The target is the tail tape measure chaperone protein from Caudoviricetes.

Target sequence: MKKQTKSFSIDLIIDGKKRKFTKKGVKVKTMRSILKYYRDMEEMTEAMARGEKVDDLAVLDSMIVLLVEIFEMPEVTFEAIENSIELEDISTILENILGTIMGVDESKEA

Starting nanobody, numbered sequentially along the chain: QWQLVESGGGLVQAGGSLRLSCTASGFDFGFLTMGWYRQTAGNEREWVAFITADGKTYYADSVKGRFTISRDNAKNTVYLQMNSLKPEDTAVYYCAAKYIWTLSLSWGQGTPVTVSS

Co-folded model of the target and the binder:
Amino acid sequence: MKKQTKSFSIDLIIDGKKRKFTKKGVKVKTMRSILKYYRDMEEMTEAMARGEKVDDLAVLDSMIVLLVEIFEMPEVTFEAIENSIELEDISTILENILGTIMGVDESKEA
Amino acid sequence: QWQLVESGGGLVQAGGSLRLSCTASGFDFGFLTMGWYRQTAGNEREWVAFITADGKTYYADSVKGRFTISRDNAKNTVYLQMNSLKPEDTAVYYCAAKYIWTLSLSWGQGTPVTVSS
Repeated sequence: MKKQTKSFSIDLIIDGKKRKFTKKGVKVKTMRSILKYYRDMEEMTEAMARGEKVDDLAVLDSMIVLLVEIFEMPEVTFEAIENSIELEDISTILENILGTIMGVDESKEA
Repeated sequence: QWQLVESGGGLVQAGGSLRLSCTASGFDFGFLTMGWYRQTAGNEREWVAFITADGKTYYADSVKGRFTISRDNAKNTVYLQMNSLKPEDTAVYYCAAKYIWTLSLSWGQGTPVTVSS
């Protein structure tokens, strides 16, 4: 059996310089964290649908913590992510990385 | 590019039924939570129902027992069966979709439903 996992990357500002960090695949522990994140997102979706307010800080923190765990690199820290990534971009960056890990096929017929 | 296409809206007498459909393309449907919202003029969109990627259903209290949401994964389609319709159900109904890993909804164009007495 042979399976290649697509790589994914994050760009961070480290010591004033832009650096790219690339990884393939994740460990079982990290997959567990991803699945918990999905469950939390679905619970928040239900809460929002019923008119409850989302704790924006908790959502932001959960995205950053998950990125740190996914990369498992000394340079990829909570603080580095906070200082490198624009607020409007963090959800998209995480979604793209998660999509790559899960094997999402967004191909379209034309 | 993704697309959400609603159909099935129209005019119906109170006590009647309608079935709305929404077909999703350009998504990986197996990871979508799908649902319906509705909106009357001058008001915010009101949630109606959701069905998760694995088929669990949720309803607003105002429609529970009268509306049923379902999905057909082979057709990339979600349905809203609306029974025992009331004039208060008159609204534009919007299909909504999101991936299970985000809170951001994608919206259809809406299909008007009018319930007359």

All structures and effects on binding here are computed estimates, untested by experiment.

Q: With G to D at position 26 and W to M at position 101, is the nanobody predicted to bind better than the starting design, our first incumbent?

A: No, it is predicted to bind worse. In CDR3, W101 lies against target Y37, Y38, E95, L98 and V104, while G26 in CDR1 only grazes the target. The variant cannot be placed reliably. Losing the broad ring is a plausible cause, but this step does not separate the substitutions.

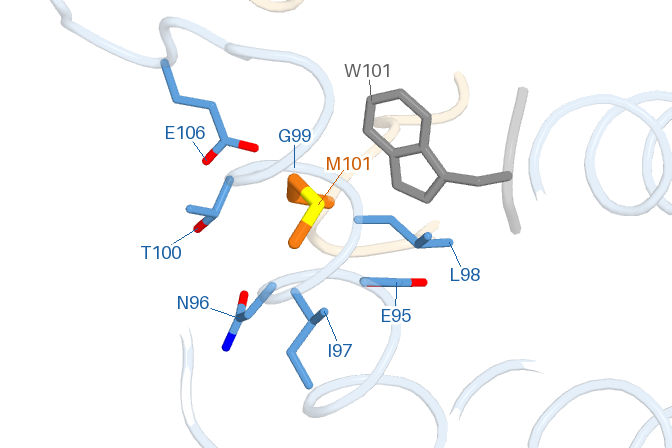
W to M at position 101, overlaid on the earlier pose near target E95 and L98, with the old side chain gray, the new orange and target residues blue. Dashes in these pictures mark polar contacts in a single prediction; the text follows the consensus of the predictions, so the two can differ.

Q: Is predicted binding lower or higher after K to R at position 98 and I to V at position 100?

A: Lower. In CDR3, K98 forms a salt bridge with target E42 and a hydrogen bond with T45, and I100 rests on target Y38 and E42. The variant's pose is uncertain; either the bulkier charged group or the shorter hydrophobic side chain could be responsible.

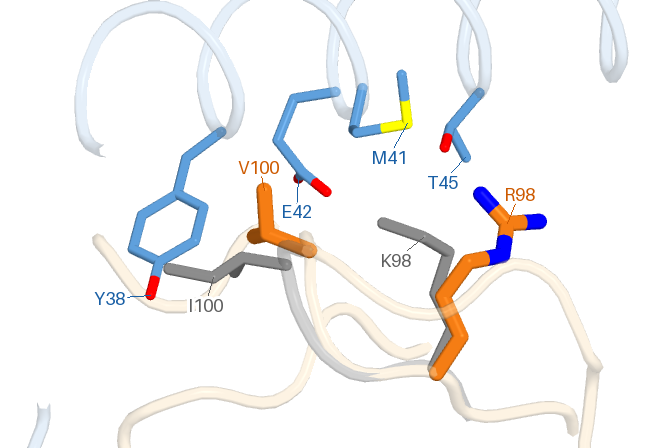
K to R at position 98 and I to V at position 100, overlaid on the earlier pose near target Y38, E42 and T45.

Q: Good or bad for modelled binding: L to M at position 103?

A: Bad. L103 in CDR3 nestles among target M41, M44, T45, M48 and V59, and methionine yields no dependable pose. Both side chains are hydrophobic, so this patch may prefer leucine's branched shape.

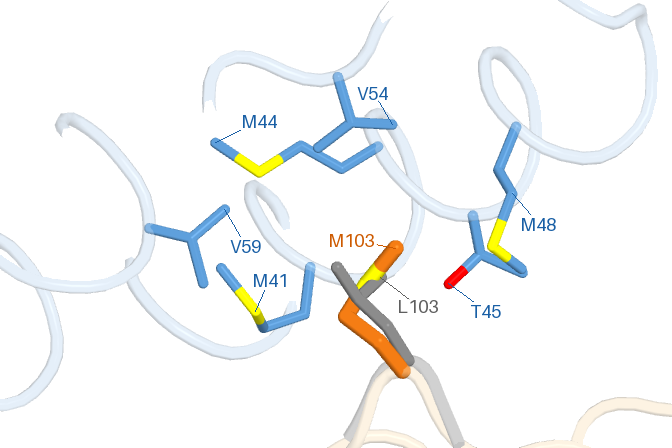
L to M at position 103, among target M41, M44, M48 and V59.

Q: Does T to S at position 102 make a better predicted binder than the incumbent?

A: Yes, far better, and it is carried forward. This CDR3 residue keeps its hydrogen bond to target E95 but stops pressing against it. Binder D28 and N76 gain contacts with target K108 and A110, respectively. Shedding a methyl group while keeping the hydroxyl may let the loop settle more comfortably.

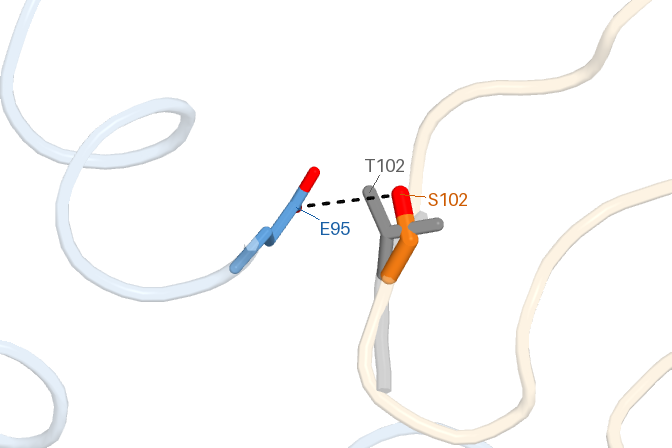
T to S at position 102, beside target E95.

Q: Is computed binding lower or higher after D to S at position 28?

A: Much lower. D28 in CDR1 forms salt bridges with target K2 and K108 and hydrogen-bonds to the backbone of target D105. The serine variant has no trustworthy placement, suggesting that the negative charge helps anchor this loop.

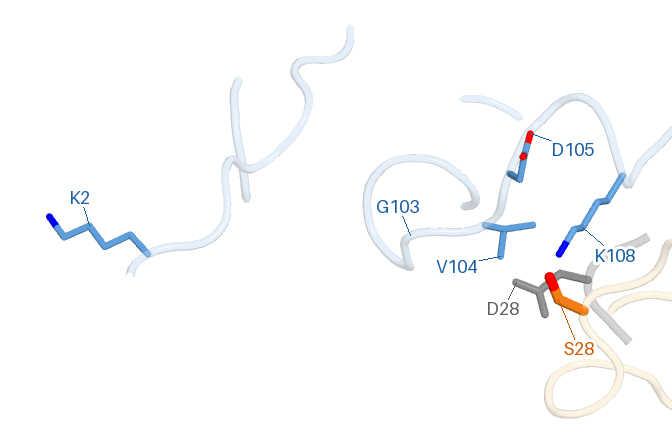
D to S at position 28, near target K2, D105 and K108.

Q: Good or bad for predicted binding: L to P at position 103?

A: Very bad. Leucine's contacts with the hydrophobic patch give way to proline touching target S91. Despite new contacts from binder Y99 and W101, S102 loses its hydrogen bond to target E95. Proline's constrained backbone probably reshapes CDR3.

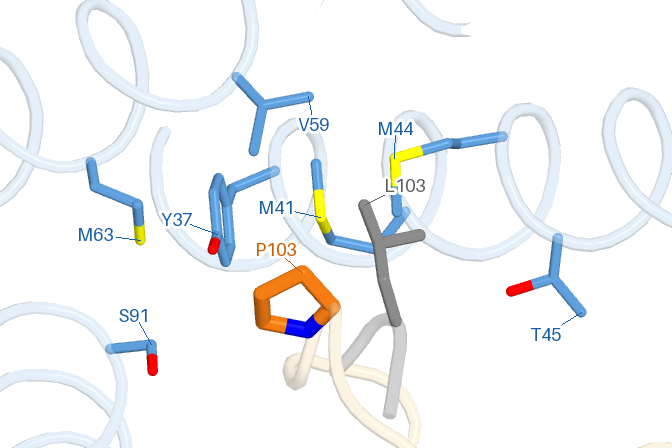
L to P at position 103, with target M41, M44, V59 and S91.

Q: Are G to D at position 30 and S to R at position 104 expected to improve on the incumbent?

A: Yes, and both are kept. Neither original residue holds a steady contact. Now D30 in CDR1 forms a salt bridge with target K108, and R104 in CDR3 forms one with target E95. Complementary charges probably help, though this step cannot divide the credit.

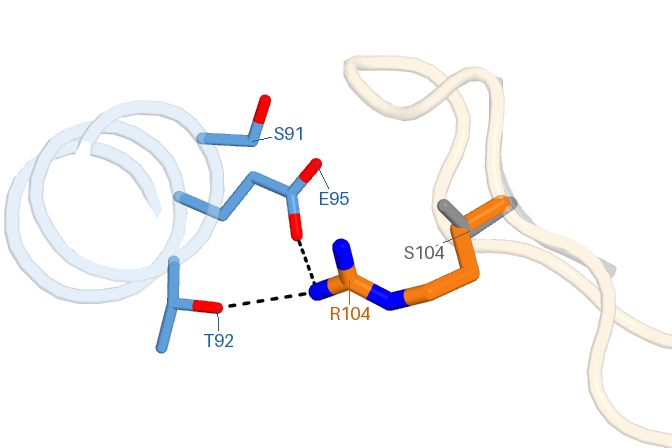
S to R at position 104, near target S91, T92 and E95.

Q: Is modelled binding lower or higher after L to N at position 103?

A: Much lower. Leucine sits against target M41, M44, M48 and V59, whereas asparagine leaves the pose unresolved. A polar amide seems poorly suited to such oily surroundings.

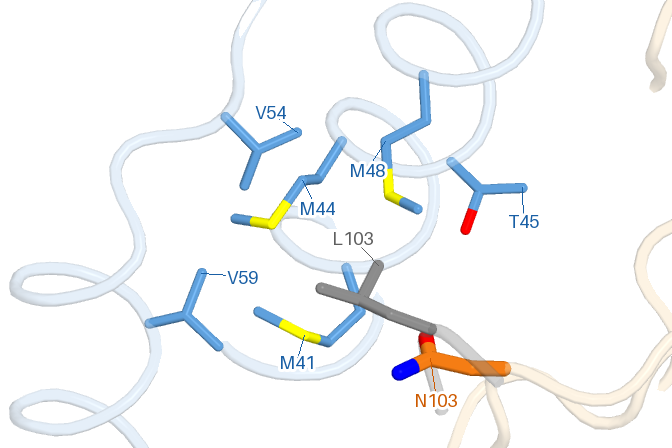
L to N at position 103, among target M41, M44, M48 and V59.

Q: Good or bad for computed binding: F to R at position 31 and I to A at position 100?

A: Very bad. F31 in CDR1 covers target M102 and V104, and I100 covers target Y38 and E42. No reliable complex emerges. Added charge at the first site, lost bulk at the second, or both may spoil the packing.

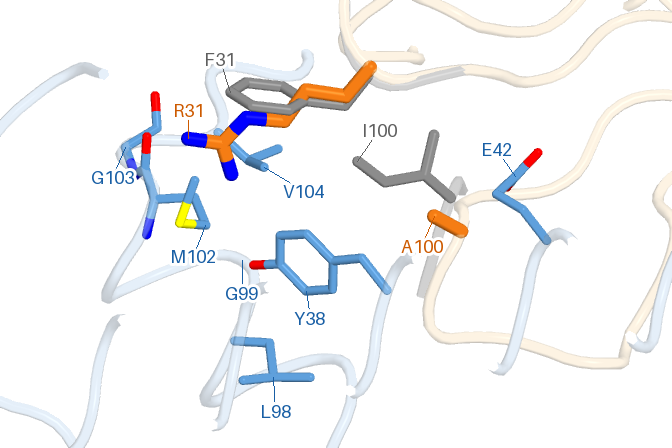
F to R at position 31 and I to A at position 100, overlaid on the earlier pose near target Y38, E42, M102 and V104.

Q: Does I to L at position 100 give a better predicted binder?

A: No, a far poorer one. Leucine still meets target Y38 and E42, and binder Y99 gains packing against target E106. These contacts do not explain the drop.

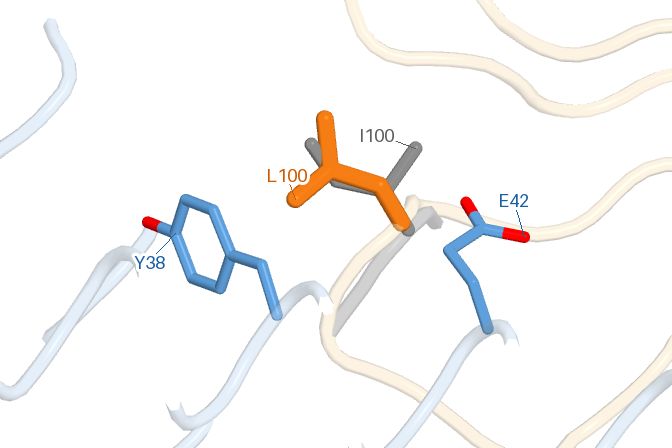
I to L at position 100, beside target Y38 and E42.

Q: Is expected binding lower or higher after R to G at position 104?

A: Lower. The salt bridge to target E95 disappears, and glycine makes no lasting contact. Since binder D30 remains, arginine appears useful in itself, although glycine's flexibility could also carry a cost.

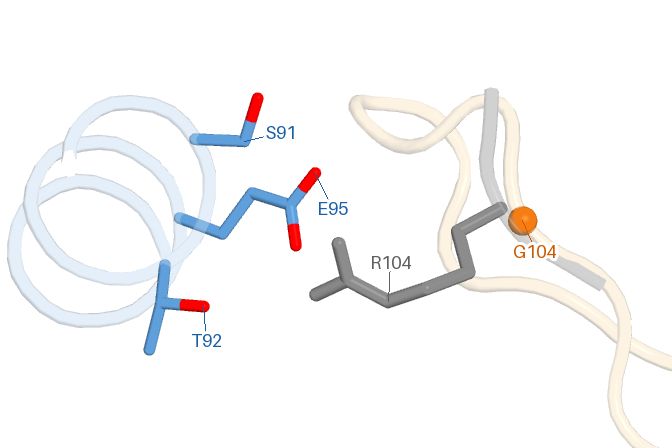
R to G at position 104, near target S91, T92 and E95.

Q: Good or bad for predicted binding: W to L at position 101?

A: Very bad. The incumbent's tryptophan spans target Y37, Y38, E95, L98, G99, M102 and V104. The variant finds no convincing pose, perhaps because leucine is too small to cover that surface.

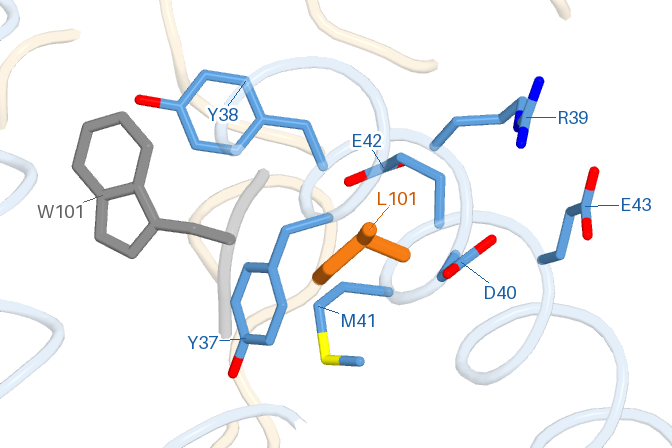
W to L at position 101, overlaid on the earlier pose near target Y37, Y38 and M41.

Q: With I to R at position 100, is the nanobody predicted to beat the incumbent?

A: No, it fares worse. Arginine keeps the contacts with target Y38 and E42 and adds a salt bridge to E42. However, binder T33 and K98 lose their bonds to that glutamate, and R104 loses its bridge to target E95. The new charge seems to compete for an already occupied partner.

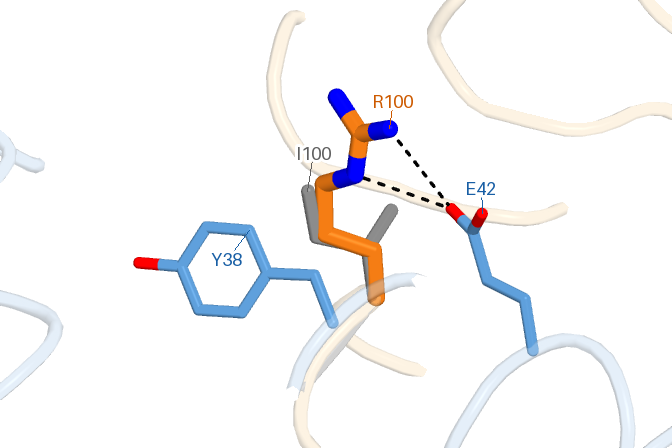
I to R at position 100, beside target Y38 and E42.

Q: Is computed binding lower or higher after F to H at position 27 and Y to N at position 99?

A: Much lower. F27 in CDR1 only brushes target D105, E106 and K108, while Y99 in CDR3 hydrogen-bonds to target E106. The variant's placement is unclear. Either original ring might support its loop's shape, but their effects are not separated.

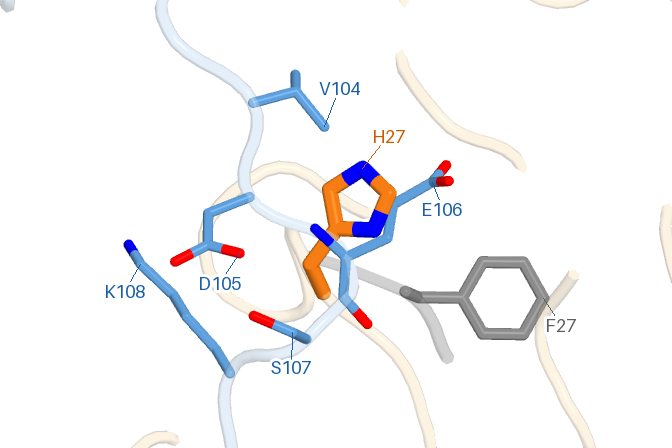
F to H at position 27, overlaid on the earlier pose near target D105, E106 and K108.

Q: Good or bad for modelled binding: D to W at position 28?

A: Very bad. Aspartate pairs with target K108 and the backbone of target D105, and tryptophan gives no credible pose. Small and large neutral replacements both fare badly, which points to a need for the carboxylate.

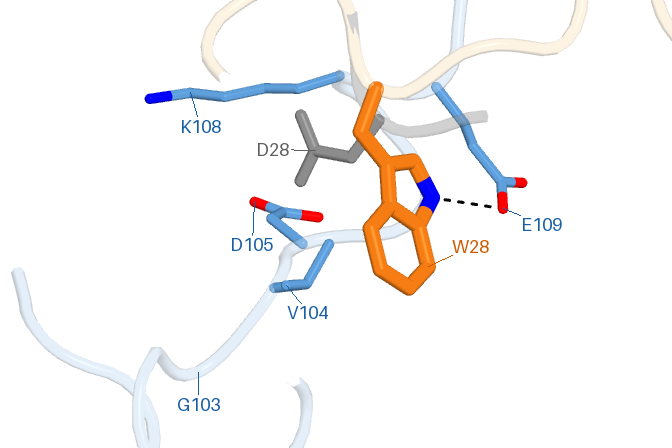
D to W at position 28, near target V104, D105 and K108.

Q: Does F to L at position 31 make a better predicted binder?

A: No, a much poorer one. Phenylalanine leans on target M102 and V104, and with leucine the arrangement is uncertain. Hydrophobicity alone appears insufficient without the ring's size or flatness.

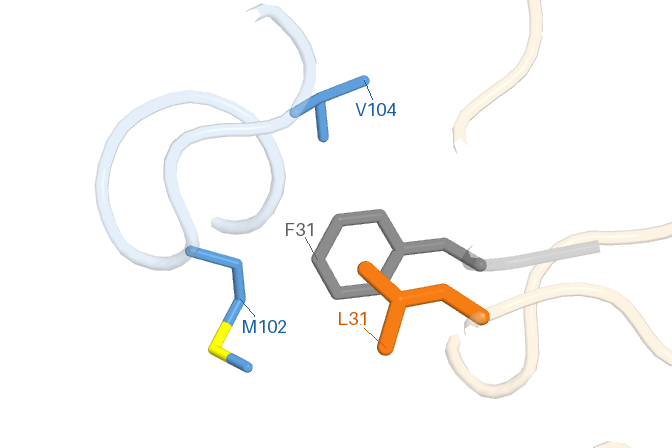
F to L at position 31, beside target M102 and V104.

Q: Is predicted binding lower or higher after Y to S at position 58?

A: Higher, making this the new incumbent. Y58 in CDR2 presses on target E46, whereas serine only skims target E46 and R50. Binder F27 gains a backbone hydrogen bond with target K108, F31 reaches target G103, and Y99 shifts its hydrogen bond from target E106 to E109, although D28 loses packing against target D105. The smaller side chain may let the nanobody seat itself better elsewhere.

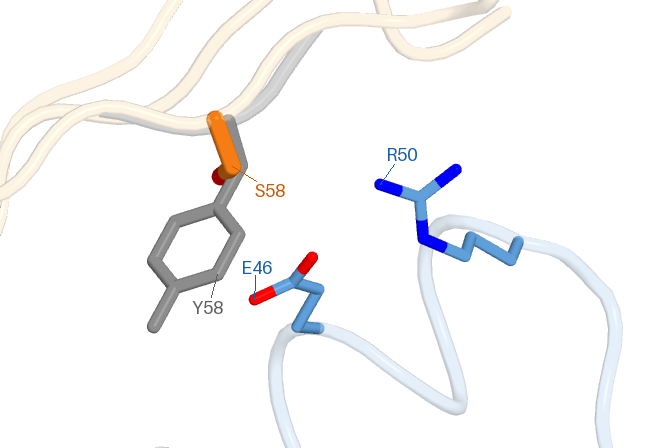
Y to S at position 58, near target E46 and R50.

Q: Good or bad for expected binding: I to L at position 100, now alongside binder S58?

A: Bad. Both isomers touch target Y38 and E42, so the contacts again offer no explanation. Isoleucine's branching may simply fit better.

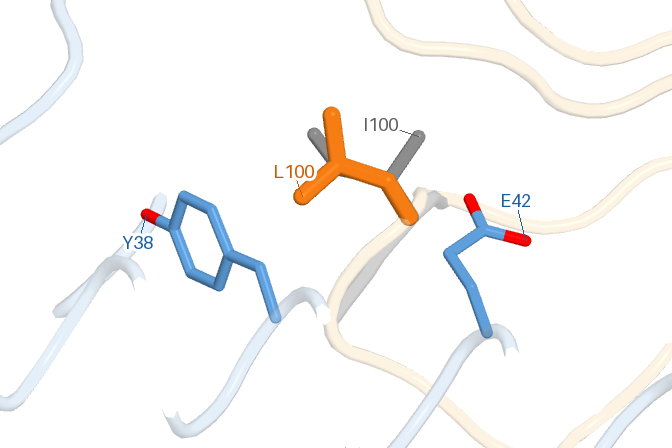
I to L at position 100, with target Y38 and E42.

The best design overall carries D30, S58, S102 and R104 and is predicted to bind far better than the start: QWQLVESGGGLVQAGGSLRLSCTASGFDFDFLTMGWYRQTAGNEREWVAFITADGKTSYADSVKGRFTISRDNAKNTVYLQMNSLKPEDTAVYYCAAKYIWSLRLSWGQGTPVTVSS

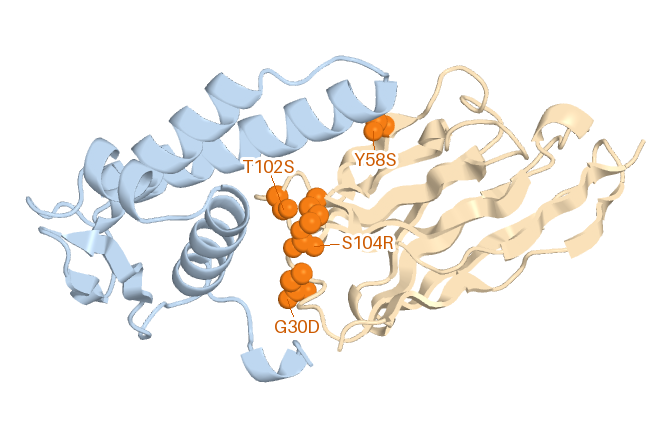
The whole final complex, with the target pale blue, the binder pale orange and side chains that differ from the start as orange spheres.

Against this target, the predictions favor a closely fitted hydrophobic CDR3: I100 against target Y38 and E42, W101 reaching from target Y38 to L98 and M102, and L103 in the methionine-rich patch. In CDR1, they favor aromatic F31 on target M102 and V104, and acidic D28 by target K2 and K108.

Around that core, binder T33 and K98 engage target E42, and the small hydroxyl side chain of S102 suits target E95. Serine is preferred to tyrosine at binder position 58. D30 and R104 are favored as a pair, although their salt bridges are not evident in the final model. The predictions argue against neutralizing D28, putting proline or asparagine at position 103, adding positive charge at position 100, and assuming that similar hydrophobic side chains are interchangeable at positions 31, 100, 101 and 103.